The target was a DUF218 domain-containing protein from Ceratobasidiaceae.

Target sequence: MDHLIMVPGHAIWKGGDPSEYEKDSEWVLDVAQAGRGNPKAFYAHIAKGAELALADKNSLLVFSGGQTRKPTHLTEAQSYLSLALASKLLPTTSSDTFLRATTEDFALDSYQNLIFSIARFKERTGRYPNRITVVGFGVKKQRFEKLHARAIRWPVKSFSYVGVDVVDQVDLEVAEDGEHKNGFIPYMHDLYGCHDFLAAKRRSRNSAARFHPYYTSAPELVGLLDWCPPSRHLLFSGPLPWSRRA

Starting binder: MRREAYNLTAELIEILRDYIRYLLRTGKISDRQYRRYSRTLDKLEAGNYSNEEVDDMMDDLIKL

Predicted complex (target, then binder):
Amino acid sequence: MDHLIMVPGHAIWKGGDPSEYEKDSEWVLDVAQAGRGNPKAFYAHIAKGAELALADKNSLLVFSGGQTRKPTHLTEAQSYLSLALASKLLPTTSSDTFLRATTEDFALDSYQNLIFSIARFKERTGRYPNRITVVGFGVKKQRFEKLHARAIRWPVKSFSYVGVDVVDQVDLEVAEDGEHKNGFIPYMHDLYGCHDFLAAKRRSRNSAARFHPYYTSAPELVGLLDWCPPSRHLLFSGPLPWSRRA
Amino acid sequence: MRREAYNLTAELIEILRDYIRYLLRTGKISDRQYRRYSRTLDKLEAGNYSNEEVDDMMDDLIKL
Repeated sequence: MDHLIMVPGHAIWKGGDPSEYEKDSEWVLDVAQAGRGNPKAFYAHIAKGAELALADKNSLLVFSGGQTRKPTHLTEAQSYLSLALASKLLPTTSSDTFLRATTEDFALDSYQNLIFSIARFKERTGRYPNRITVVGFGVKKQRFEKLHARAIRWPVKSFSYVGVDVVDQVDLEVAEDGEHKNGFIPYMHDLYGCHDFLAAKRRSRNSAARFHPYYTSAPELVGLLDWCPPSRHLLFSGPLPWSRRA
Repeated sequence: MRREAYNLTAELIEILRDYIRYLLRTGKISDRQYRRYSRTLDKLEAGNYSNEEVDDMMDDLIKL
């Protein structure tokens, strides 16, 4: 396997009737997500990720997102995989499994969705990916391509972001404003998400105090995982498995 | 310890210019704020800027 297909989670499916996936009541949502039709988008991301994984036998599908909601023990990632299986978006074999899908259960934000999914790919395959495809909201494309991939010095030609949306034009303008205010501008100012505004958001999402294993399982990434420069936007220049030059 | 320079590409600077144009068009910043931020971005692109000025702009944009 050489292709990471990553689907970042945005909420937690409760595990009810999969045919009711569109209903807000079937999800643990933040207040800002309620009444916006977001569950349709969550499902569309899951379905697109599954489609891409089935089309590429060298891919590993990784649903990524930690236990970010207080009223449940589930992670975003586990709930996304559960919905994919319950909705029959991933074929089961005689073993009742799909071996090219897994969960990354520790990420607390979009930067961690990327770096932790790379580490998870290494855990499952014994090697780092050559290509990354991220599936999510169209408004987040610039955040992933221009900031997150840049922060880890991922080669531009081997990073793709597939935007999948179900909103009308009015909702799109609101989503674009929210993306700039809450995502893109903060990550331009704090590239690794480890200071002030973004650090506080990351801490607020980890009330369960889940400790990730990637210092042990992906030791080549320790320098990057510990990187939090005082100047906020200084690129990590240490060695990386996908970079031959610093 | 010396502060490191801002490491923004020309592409990222242009994304910021588009965003402050949007903020002006939608009334979220004043014409005076727009001119100040545009001047800061010009200095950043030219390599002739202070970190404090760029930090102040970014902090303002986060607080909007």

All structures and effects described here are unverified predictions from a structural model.

Due to the binder edits Asn7Gln and Leu8Tyr, the predicted interaction was greatly reinforced. Tyr8 still lay against target Met188, and its hydroxyl allowed a hydrogen bond to that residue's backbone, which binder Tyr6 now also reached. Gln7 kept a backbone hydrogen bond to target Arg150 but gave up the asparagine's other contacts. Better seating of this loop probably explained the gain, and the mutant became the parent sequence.

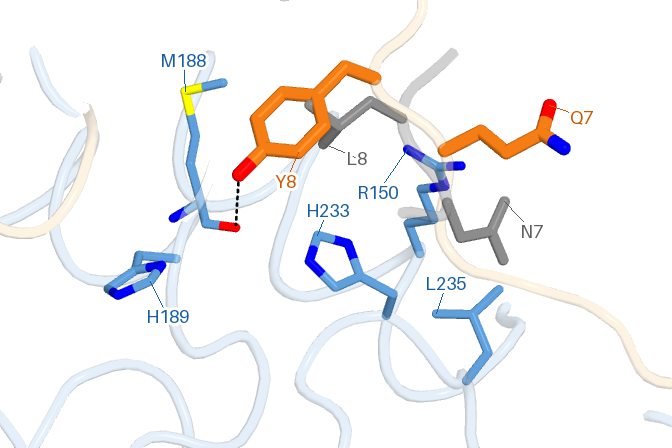
Asn7Gln and Leu8Tyr near target Arg150 and Met188, with old side chains gray, new ones orange and target residues blue. Dashes in these pictures mark polar contacts in a single prediction; the text counts only contacts that most of the models share.

The Tyr8Thr and Leu12Asn mutant looked like neither a better nor a worse binder in the model, and the parent sequence stayed. Thr8 lost the hydrogen bond to target Met188 but still rested against it. Asn12 traded packing on target Leu147 for a hydrogen bond to the Lys146 backbone, perhaps compensating.

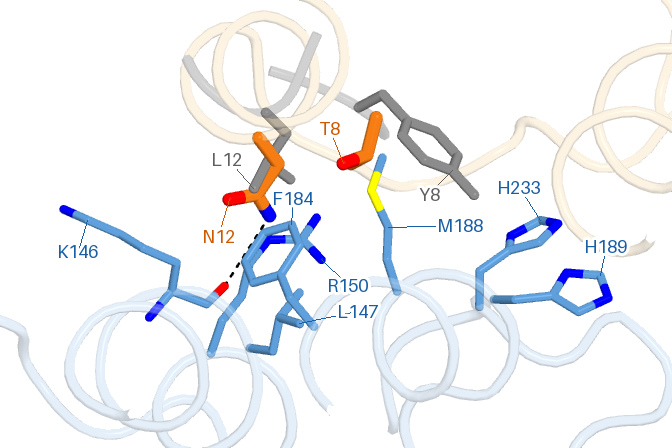
Leu12Asn and Tyr8Thr near target Lys146, Leu147 and Met188.

Ala5Thr with Tyr19Ala, compared with the parent sequence, was predicted to reduce affinity. Thr5 settled against target His233, but Ala19 touched only target His180, whereas the tyrosine had also covered Ile185. Removing the ring probably cost useful hydrophobic contact.

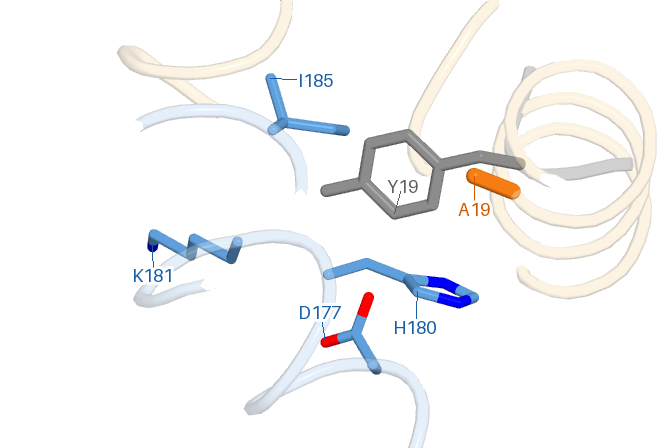
Tyr19Ala near target His180 and Ile185.

Swapping in Arg3Ala and Ile62Phe was expected to leave a much weaker binder. Ala3 picked up target Leu234, and Phe62 met the same target residues as the isoleucine: Pro186, His189 and Phe197. However, binder Tyr6 and Tyr8 lost their hydrogen bonds to target Met188, so the bulkier ring may have shifted the binder.

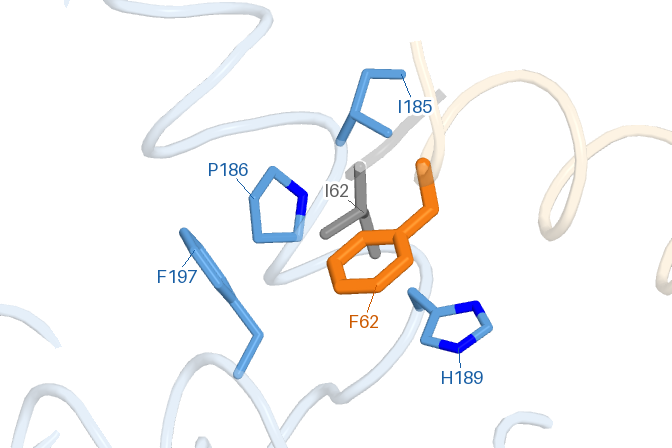
Ile62Phe near target Pro186, His189 and Phe197.

The next mutant carried Glu11Lys and Leu64Tyr; predicted affinity fell far below that of the parent sequence. No reliable pose emerged. Glu11 had formed a salt bridge with target Lys146, where a lysine would face a like charge. Leu64 had bonded to target Lys181 through its backbone, making the charge reversal the likelier cause.

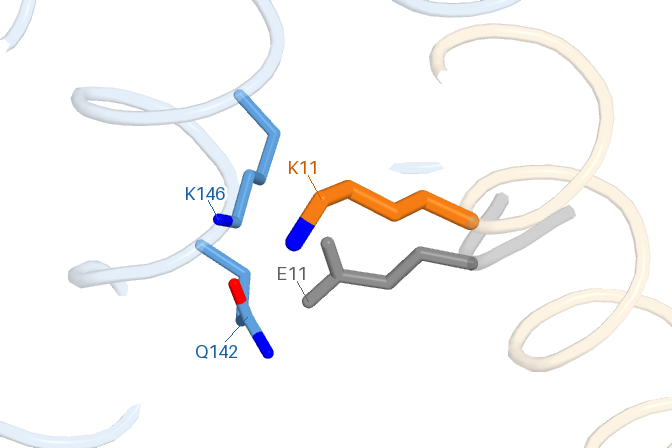
Glu11Lys, laid onto the parent sequence's pose, near target Gln142 and Lys146.

With Gln7Asn and Tyr19Asp, the binder was predicted to associate far less readily, and the model could not place it with confidence. Position 7 merely returned to its starting residue. Asp19, however, replaced a ring lying on target His180 and Ile185 with a short acid, plausibly a poor match for that partly hydrophobic surface and nearby Asp177.

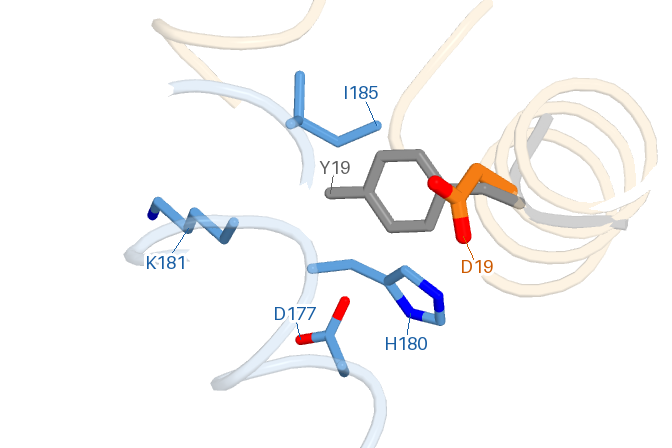
Tyr19Asp, laid onto the parent sequence's pose, near target Asp177, His180 and Ile185.

Under Lys28Gln and Asp55Phe, the computed interaction was essentially undisturbed, and neither edit was kept. Position 28 exchanged a salt bridge with target Asp177 for a hydrogen bond to Lys181. Phe55 lost the hydrogen bond to target His233 but packed against His189 and Arg232, possibly offsetting the lost polar contacts.

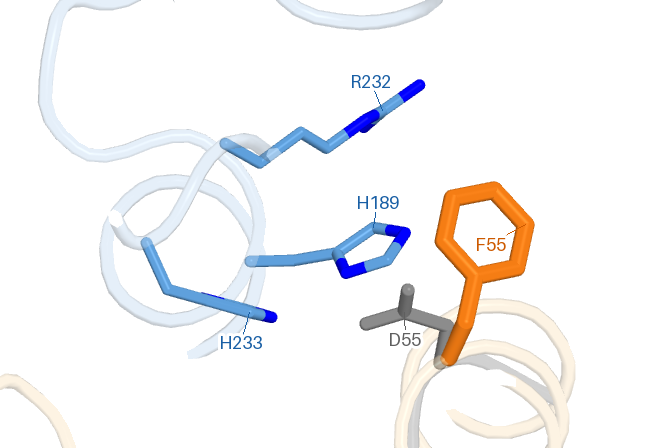
Asp55Phe near target His189, Arg232 and His233.

The Tyr8Asn and Arg25Val mutant looked like a far worse binder than the parent sequence in the model. Asn8 left target Met188 for Arg150, and binder Glu4 and Tyr6 lost hydrogen bonds, suggesting an unseated loop. Val25 also gave up a salt bridge with target Glu173, so either edit could have contributed.

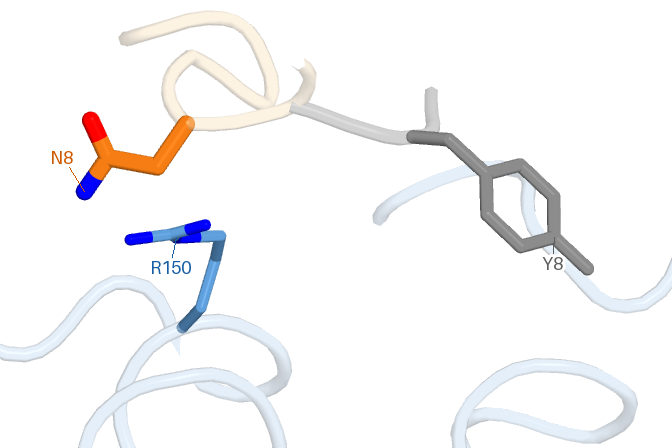
Tyr8Asn near target Arg150, with the old binder laid onto the new pose.

Tyr6Phe with Asp55Glu was predicted to reduce affinity. Phe6 kept the ring's packing against target Arg150, Leu191, His233 and Leu235 but had no hydroxyl to offer the Met188 backbone. The longer Glu55 no longer bonded to target His233. Although chemically conservative, each edit removed a polar contact.

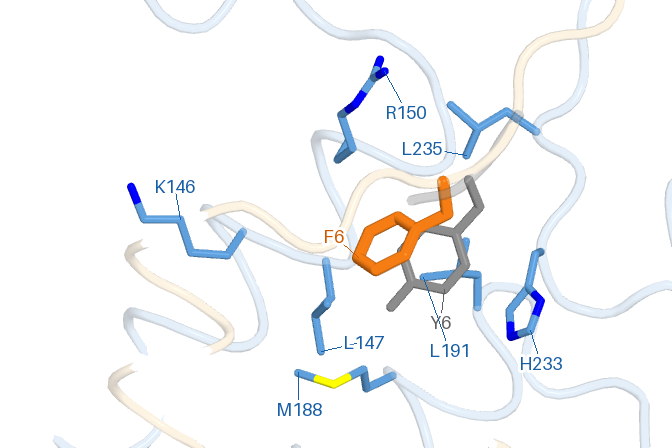
Tyr6Phe near target Arg150, Met188, Leu191 and His233.

Swapping in Leu61Ile and Lys63Tyr was expected to give a stronger binder, and this mutant became the parent sequence. Ile61, like the leucine, only grazed target Ile185. Lys63 had made no lasting contact, whereas Tyr63 packed against target Phe197 and hydrogen-bonded to its backbone. This aromatic contact at the end of the binder's third helix probably outweighed the lost salt bridge between binder Lys28 and target Asp177.

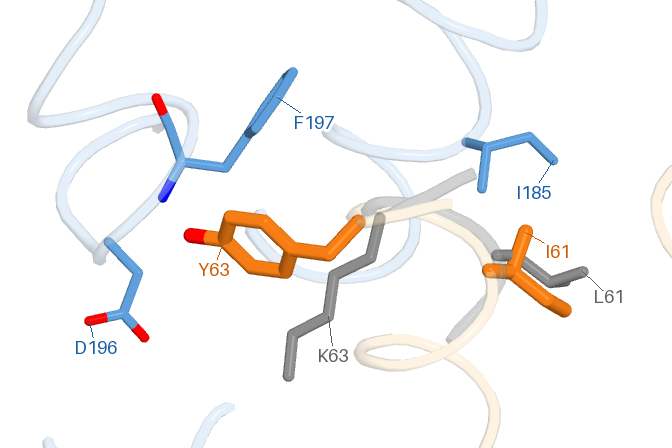
Lys63Tyr and Leu61Ile near target Ile185, Asp196 and Phe197.

The following mutant carried Arg39Glu and Asn51Asp; predicted affinity decreased relative to the new parent sequence. Position 39 stayed clear of the target, and Asp51 touched target His233 as the asparagine had. Both edits made the binder more negative, but the contacts offered little explanation.

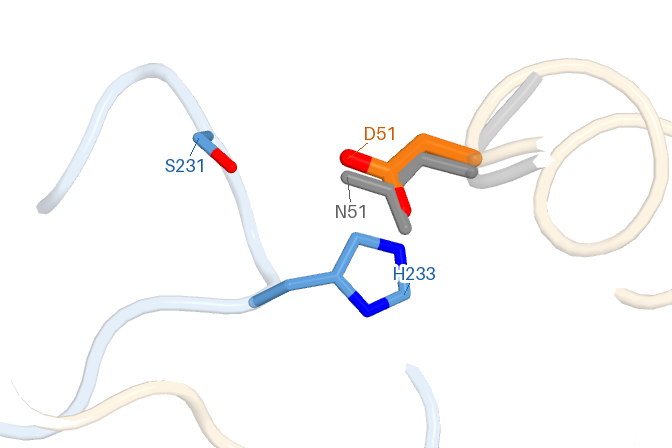
Asn51Asp near target Ser231 and His233.

With Ala5Thr and Asn51Asp, the binder was predicted to associate less readily. Thr5 only brushed target residues 233 to 235, and Asp51 remained on His233, while binder Tyr6 and Leu12 lost target Leu234 and Leu147, respectively. Each edit had appeared in an earlier unfavorable pair, but neither was tested alone.

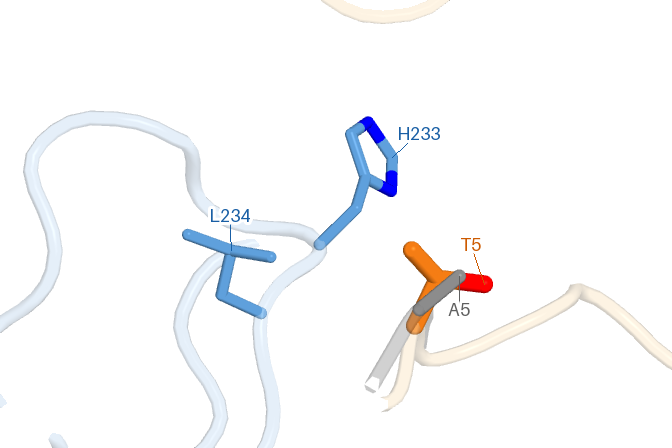
Ala5Thr near target His233 and Leu234.

Due to Glu4Asn and Leu12Gln, the modelled interaction was undermined. Asn4 lost the backbone pairing with target Leu235, Gln12 moved from target Leu147 toward Met188, and binder Tyr6 lost several contacts. Since asparagine had been tolerated at position 12, polarity alone seemed an insufficient explanation; the longer glutamine may have displaced the neighboring loop.

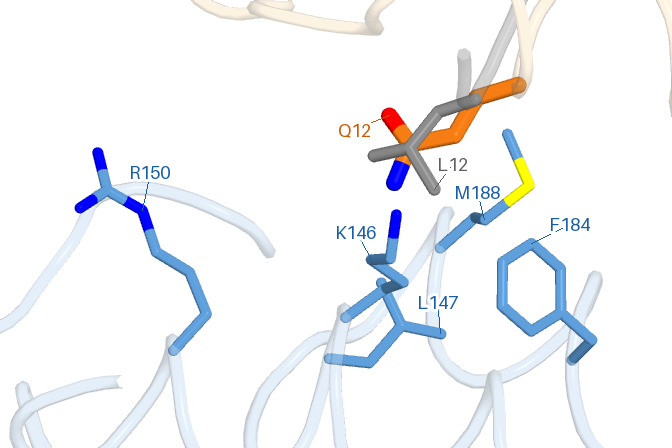
Leu12Gln near target Leu147, Phe184 and Met188.

The Tyr8Arg and Arg25Ser mutant looked like a far worse binder in the model. Position 25 had no stable contact in this parent sequence or in the mutant. Arg8 abandoned target Met188, and binder Tyr6 lost its hydrogen bond there too. The flexible, charged side chain probably suited this hydrophobic spot poorly.

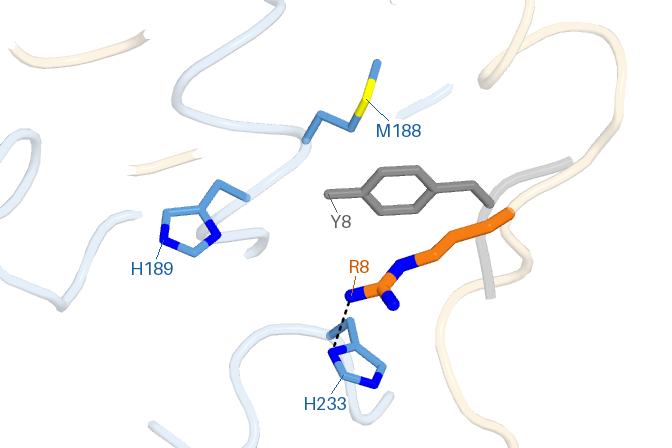
Tyr8Arg near target Met188, His189 and His233.

Glu4Asn with Tyr22Lys, compared with the parent sequence, was predicted to enhance affinity, and both edits were carried forward. This time Asn4 kept the backbone pairing with target Leu235 and added a further hydrogen bond to that backbone. Lys22 turned simple packing against target Asp177 into a salt bridge, giving the acid a positive partner again. The differing behavior of Asn4 suggested that its value depended on the accompanying edit.

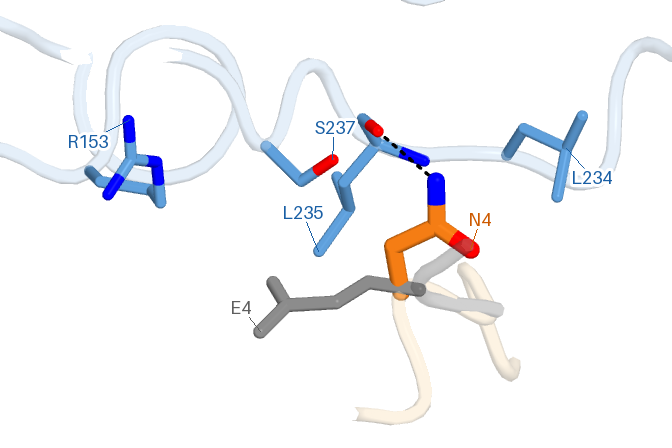
Glu4Asn near target Leu234, Leu235 and Ser237.

Swapping in Glu11Leu and Ile62Tyr was expected to leave a much weaker binder, and no dependable pose was found. Leu11 could not replace the salt bridge to target Lys146. Tyr62 put a large ring where isoleucine had fitted among target Ile185, Pro186, His189 and Phe197. Either edit could have been responsible.

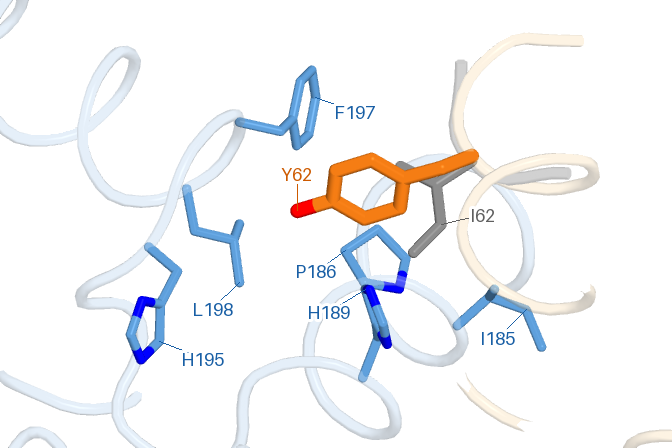
Ile62Tyr near target Ile185, Pro186, His189 and Phe197.

Another mutant carried Gln7Asn and Asp55Tyr; predicted affinity decreased relative to the parent sequence. Asn7 kept the backbone hydrogen bond to target Arg150. Tyr55 exchanged a hydrogen bond to target His233 for packing and a backbone bond with Arg232, while binder Tyr6 stopped packing on target Met188. Phenylalanine had been tolerated at position 55, so ring size alone was an unlikely cause.

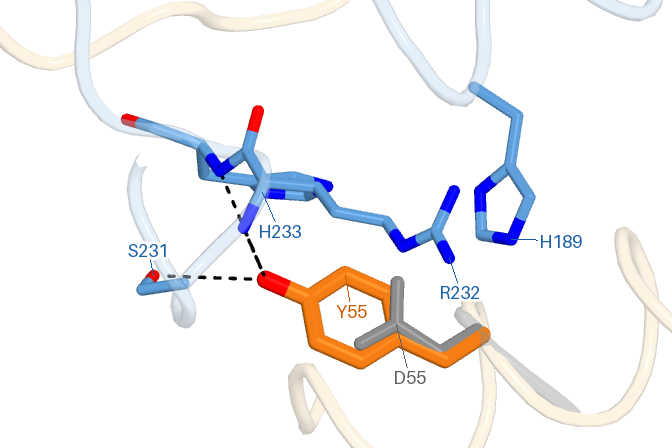
Asp55Tyr near target His189, Arg232 and His233.

The best design overall combined Glu4Asn, Asn7Gln, Leu8Tyr, Tyr22Lys, Leu61Ile and Lys63Tyr. It had a confidently modelled interface and was predicted to bind far better than the starting binder.

Final binder: MRRNAYQYTAELIEILRDYIRKLLRTGKISDRQYRRYSRTLDKLEAGNYSNEEVDDMMDDIIYL

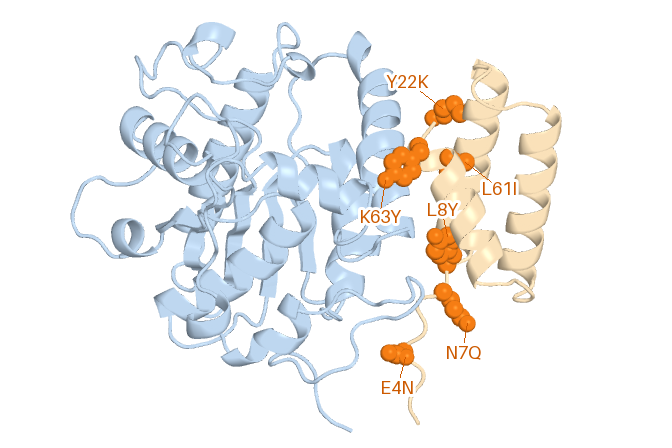
The final complex, with the target pale blue, the binder pale orange and side chains that differ from the start as orange spheres.

Because edits always came in pairs, preferences at single positions remained inferences. In the binder's opening loop, the predictions favored Asn4 against the target's Leu235 backbone, Gln7 beside Arg150, and tyrosines at 6 and 8 engaging Met188. Along the first helix, they favored an acid at 11 for target Lys146, leucine at 12 for Leu147 and Phe184 (asparagine was tolerated), tyrosine at 19 over His180 and Ile185, and lysine at 22 for Asp177. On the third helix, they favored aspartate at 55 beside target His233, a compact isoleucine at 62 near Pro186 and His189, and tyrosine at 63 on Phe197.

The predictions argued against side chains at binder position 8 that left target Met188, removing the acid at 11, shrinking the ring at 19, placing a ring at 62 and, more tentatively, introducing an acid at 51.